# Substitutions in a minibinder against outer dynein arm-docking complex subunit 4

Target (isoform X2 from Anthophila, possibly a single domain): MTNHRKSISQIKHLASIEKKLLVNEAMVHVKNENYYKALGLYNKALDLEPNDNNALIARSKCHLLLGEPQKALQDAENALQFKMKNVSMANAVYCKAEALYYLNNFEMSLVYYYRGMRIRPEYGQFRLGVQKAKNAIQNILRKN

Starting binder (64 residues): LRELYRELVRQMRDSGGDDADEDLEILAPLFPFLSDLASRSGSASRDERAESILRRFFRILRRR

Predicted structure:
Amino acid sequence: MTNHRKSISQIKHLASIEKKLLVNEAMVHVKNENYYKALGLYNKALDLEPNDNNALIARSKCHLLLGEPQKALQDAENALQFKMKNVSMANAVYCKAEALYYLNNFEMSLVYYYRGMRIRPEYGQFRLGVQKAKNAIQNILRKN
Amino acid sequence: LRELYRELVRQMRDSGGDDADEDLEILAPLFPFLSDLASRSGSASRDERAESILRRFFRILRRR
């Protein structure tokens, strides 16, 4: 009698391969500005690997581009629950700060722009974010 | 506002976390920014709002 079962390790490996293919296809659609199609592919990839930090960050960026900052915030926060390299961490922090800015939470956005500057001080997008969040706070204080 | 800032810094240092110095580096530029905005107005309402914002920054940093 032949018992032909895939091991847990083999199933995980196959899912990792399928996830990579889905992510690569999603990236092509992002480049072509087909953000809703890219989201569908990122959703499938994250069903296979829910803790894929780079897929979460990429989906967060898609949500920002589609004007969906609440969903972008959720994806960035989920990514930040996992260990990652500094470049990926800075990307997740940036997505969180951007989402907070467009949700009009300028104080929290400013904190996360500064946290991003601590991770990658050479990345100018954090300095630009600091300035726009400060401007938004200044405008609120001036109106009263 | 300065009295509030000093108290918040003291509380952050007393909590004793290894992250306290990093969080204080984030707070350091925020206080003069808010202090300048509050003092220019001379309005008690702006002072209270600046203090509320400063407390919010402290709360955000303490969670992290």

The site is mostly helical. Target residues L110, V111, Y114, I137 and L141 offer hydrophobic surface, flanked by acidic E107 and basic R115, R118, K134 and R142. The binder meets it with its second and third helices. All structures and outcomes here are computed, and none has been confirmed by experiment.

Each candidate is built on and compared with the working design, the best so far.

## L61S

With L61S, predicted binding gets worse. Binder L61, on helix 3, only grazes target V111 and R115, yet the serine candidate has no reliable pose. Leucine may support the helix or shelter the interface edge. It stays.

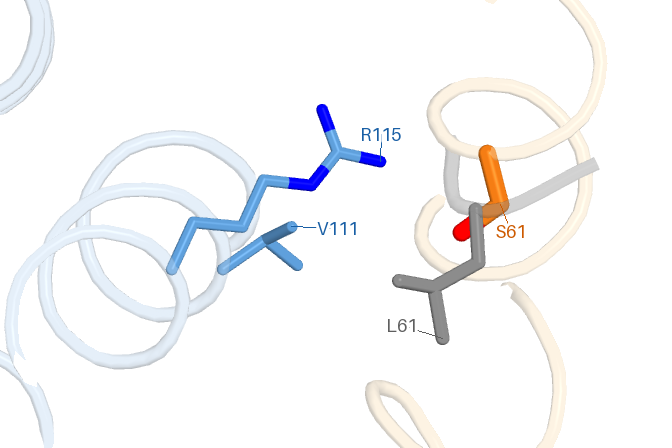
L61S beside target V111 and R115, with the old side chain gray, the new one orange and target residues blue. Here and below, any dashes link polar atoms that lie close in one sampled model; the discussion ignores those that don't recur across predictions.

## L30R

The predicted outcome for L30R is a loss. Binder L30, on helix 2, rests against target L110 and Y114, and with arginine the complex is uncertain. Burying a charge on this hydrophobic patch is probably costly, and leucine is retained.

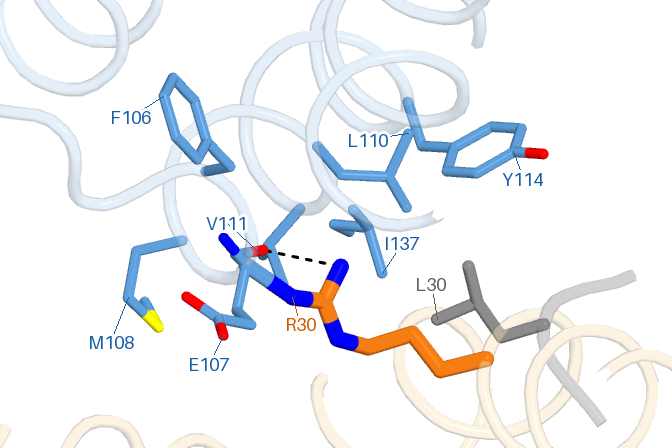
L30R among target residues including L110, V111, Y114 and I137.

## I53K

For modelled binding, I53K is harmful and is dropped. Binder I53, on helix 3, lies against target E107 and L141. Lysine could in principle pair with E107, but no dependable pose emerges, perhaps because its long, charged side chain fits poorly beside L141.

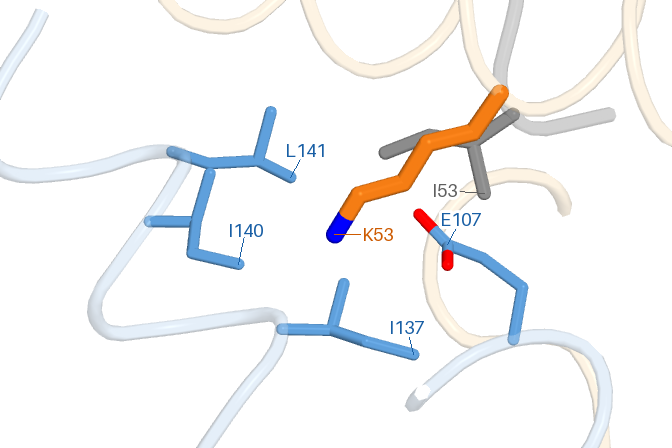
I53K, overlaid on the earlier pose, with target E107, I137, I140 and L141.

## I26Y

With I26Y, predicted binding weakens. Binder I26, on helix 2, nestles against target Y114 and R118, whereas the tyrosine candidate cannot be placed with confidence. The ring may be too bulky for this space. Isoleucine remains.

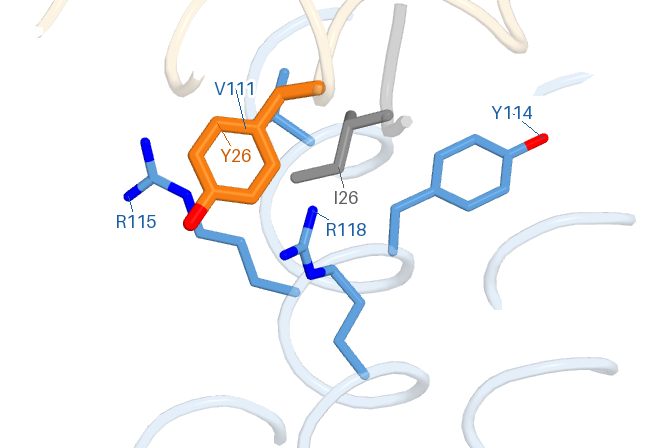
I26Y near target V111, Y114, R115 and R118.

## R46Q

The computed outcome for R46Q is essentially a tie, so it is not adopted. Binder R46, on helix 3, touches target L141 and R142 and hydrogen-bonds to their backbone. Glutamine keeps only the L141 interactions, and binder L30 and R49 lose contact with target Y114 and N144, respectively. Arginine's longer reach appears dispensable.

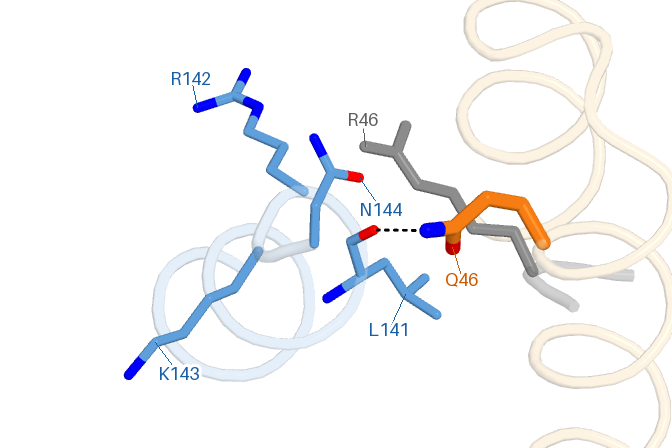
R46Q with target L141, R142, K143 and N144.

## E22W

E22W is predicted to harm binding. Binder E22, on helix 2, forms a salt bridge with target R118. Tryptophan cannot supply that charge pairing, which may be why the pose becomes unreliable. Glutamate stays.

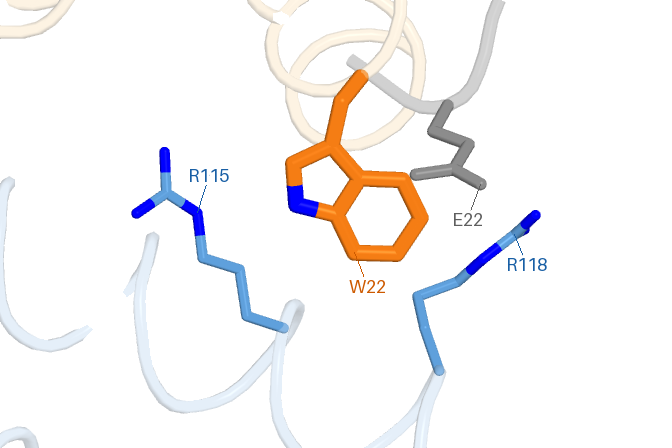
E22W beside target R115 and R118.

## F58A

With F58A, predicted binding improves, and this candidate becomes the working design. Neither phenylalanine nor alanine at this helix 3 position touches the target consistently, so the contacts do not explain the gain. A change in the binder's own packing is one possibility.

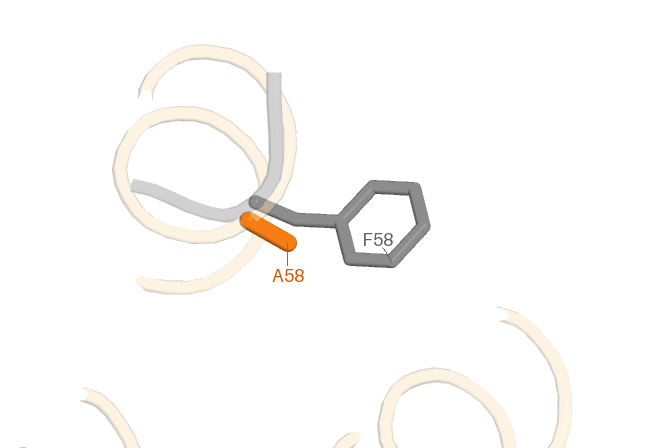
F58A, with no target residue close enough to draw.

## E25D, L37F and L61A

The predicted result for E25D, L37F and L61A together is a large loss, and all are discarded. In the working design, binder E25 pairs with target R118, L37 sits against Q138 and L141, and L61 against V111. The candidate lacks a reliable pose. A shorter acid, a bulkier ring or a smaller hydrophobe could each contribute.

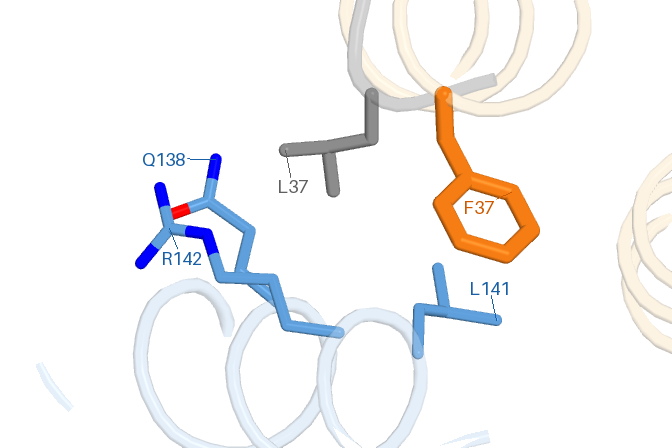
L37F with target Q138, L141 and R142.

## R49I

For expected binding, R49I is detrimental. Binder R49, on helix 3, hydrogen-bonds to the backbone of target I140 and lies along I140, L141 and N144. Isoleucine has neither the reach nor a side-chain hydrogen-bond donor, plausibly explaining the uncertain complex. Arginine is kept.

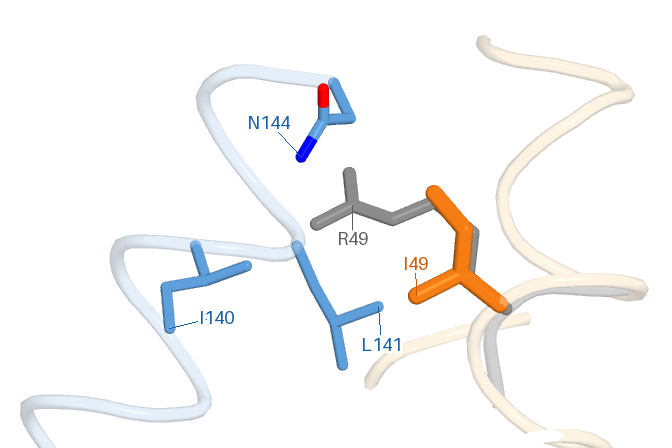
R49I near target I140, L141 and N144.

## E22Q, P29Y and R64A

With E22Q, P29Y and R64A, predicted binding gets worse, and the set is dropped. It removes the charge that binder E22 offers target R118, enlarges the helix 2 residue touching Y114, and deletes a terminal positive charge near R115. No trustworthy pose results. Losing the salt bridge would fit the E22W result, but that effect is not isolated.

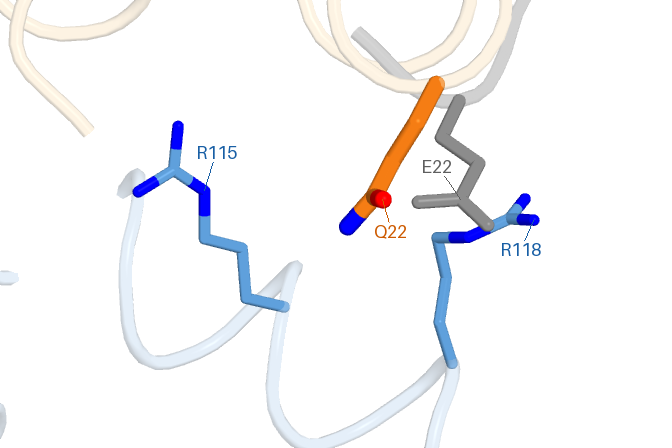
E22Q beside target R115 and R118.

## P29A, F33Y and R64Q

The computed outcome for P29A, F33Y and R64Q is a steep loss, so none is kept. Binder P29 contacts target Y114, F33 on helix 2 contacts K134 and I137, and R64 lies near the like-charged R115. The candidate's placement is uncertain. Tyrosine's hydroxyl may suit a nonpolar contact poorly, though the other substitutions could be responsible.

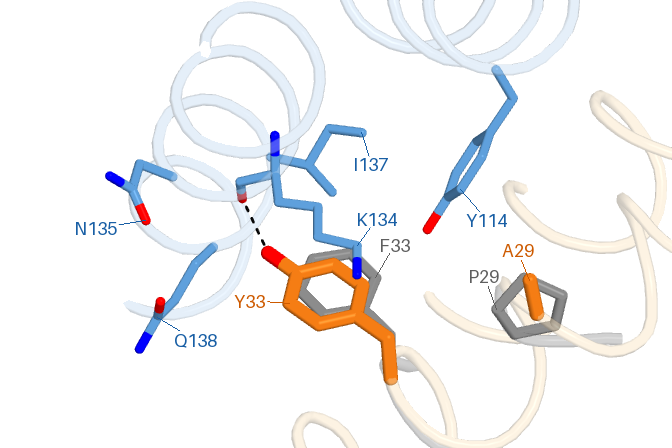
F33Y and P29A with target Y114, K134, N135, I137 and Q138.

## F33L

For predicted binding, F33L is very harmful. Binder F33 lies against target K134 and I137, and leucine yields no dependable pose despite being hydrophobic. The surface seems to need the size and flat shape of phenylalanine, which stays.

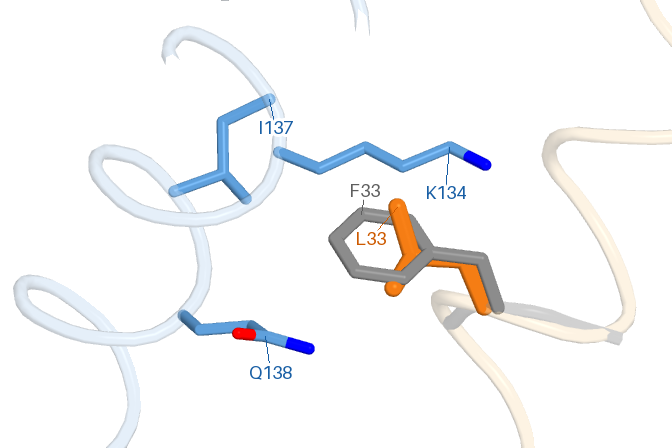
F33L against target K134, I137 and Q138.

## P29K

With P29K, predicted binding gets much better, giving a new working design. Lysine keeps proline's contact with target Y114, and a salt bridge appears between binder D23 and target R115. Replacing proline may relax helix 2 while lysine's long stem covers the ring. Alanine and tyrosine here appeared only in losing combinations, so whether proline removal alone suffices is unknown.

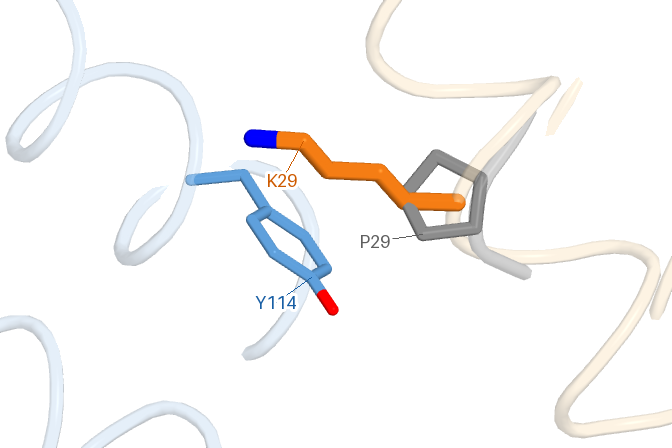
P29K beside target Y114.

## R46V, I53S and R64N

The predicted outcome for R46V, I53S and R64N is a large gain, and all three enter the working design. Binder V46 gives up arginine's backbone hydrogen bonds and only brushes target L141 and R142. S53 trades contact with L141 for a hydrogen bond to E107, perhaps fitting where the longer lysine does not. N64 removes the like charge near R115 and makes backbone hydrogen bonds with Y112 and R115.

Binder L37 also gains contact with target R142, and R49 now bonds to the L141 backbone. No single substitution can be credited.

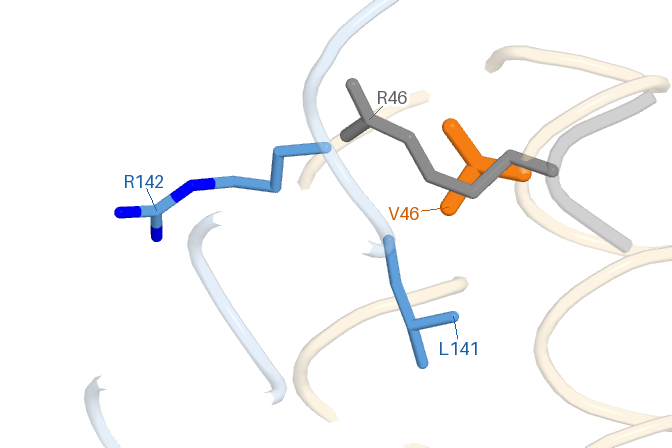
R46V with target L141 and R142.

## E25D, S39R and A44P

For modelled binding, E25D, S39R and A44P are together of little consequence and are not carried forward. Binder D25 preserves the salt bridge to target R118, while positions 39 and 44 make no lasting target contact before or after. Either acid seems acceptable here, hinting that the earlier loss involving E25D arose from L37F or L61A.

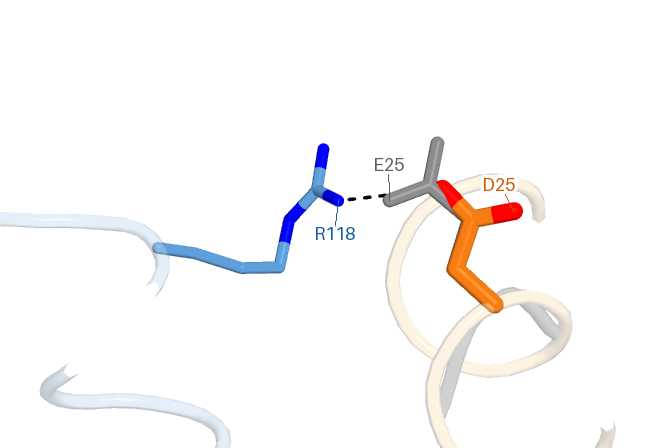
E25D beside target R118.

## L37N

With L37N, predicted binding gets much worse. Binder L37, on helix 2, rests on target Q138, L141 and R142, and the asparagine candidate has no reliable pose. A polar amide probably cannot replace leucine against L141 and the aliphatic stems of its neighbours. Leucine is retained.

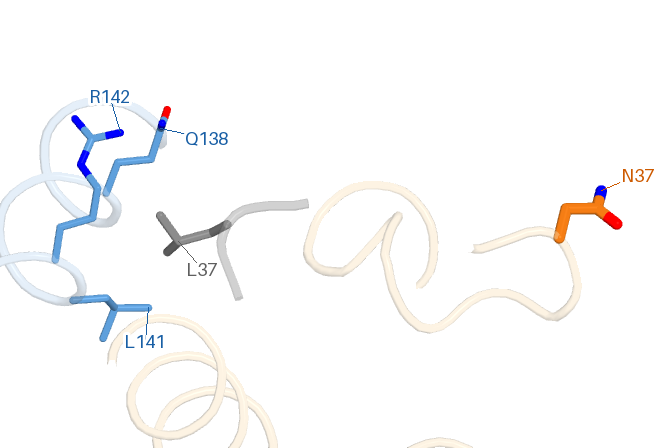
L37N, overlaid on the earlier pose, with target Q138, L141 and R142.

## D18P

The computed outcome for D18P is about even, and the working design stands. Neither residue at this loop position holds a target contact. Binder R40 comes near the like-charged target R142, with little apparent net effect.

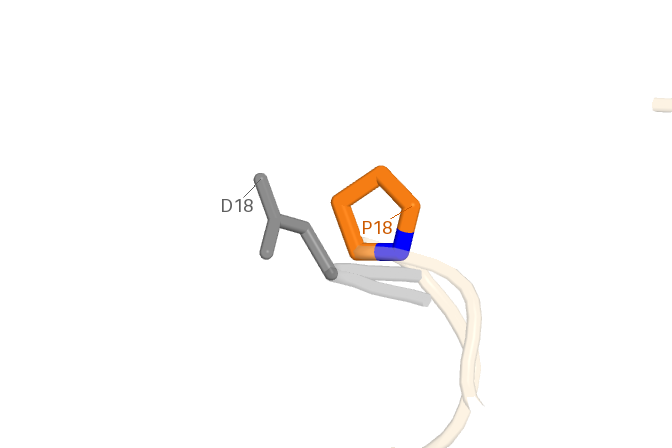
D18P, with no target residue near enough to show.

## The final design

The best design carries P29K, R46V, I53S, F58A and R64N. Its interface is modelled with confidence, and it is predicted to bind far better than the starting binder.

Final sequence: LRELYRELVRQMRDSGGDDADEDLEILAKLFPFLSDLASRSGSASVDERAESSLRRFARILRRN

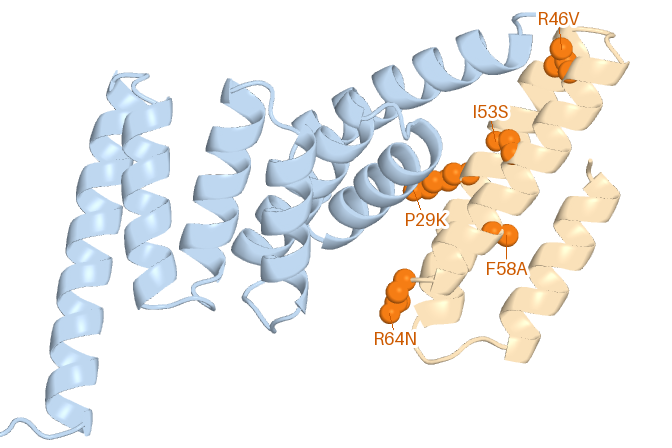
The final complex, with the target pale blue, the binder pale orange and the side chains that differ from the start as orange spheres.

## What this target wants from a binder

The predictions favor a hydrophobic centre with closely fitted side chains. On the binder's helix 2, I26 and L30 cover target Y114, with L30 also reaching L110. F33 meets I137 and its neighbours, and L37 meets L141. On helix 3, L61 rests on V111, and F57 and I60, neither of them varied, cover the surface from E107 to V111.

Around this centre, the models favor complementary polar groups. Binder acids at 22, 23 and 25 face target R118 and R115, while S53 and R56 engage E107. Arginine is preferred to isoleucine at binder position 49, where it reaches the target backbone. Lysine is favored over proline at 29, and alanine over phenylalanine at 58. Positions 46 and 64 need not be arginine.

The predictions argue against arginine at binder position 30, lysine at 53, polar replacements for L37 or L61, a bulky ring at 26, a smaller hydrophobe at 33 and loss of the acid at 22.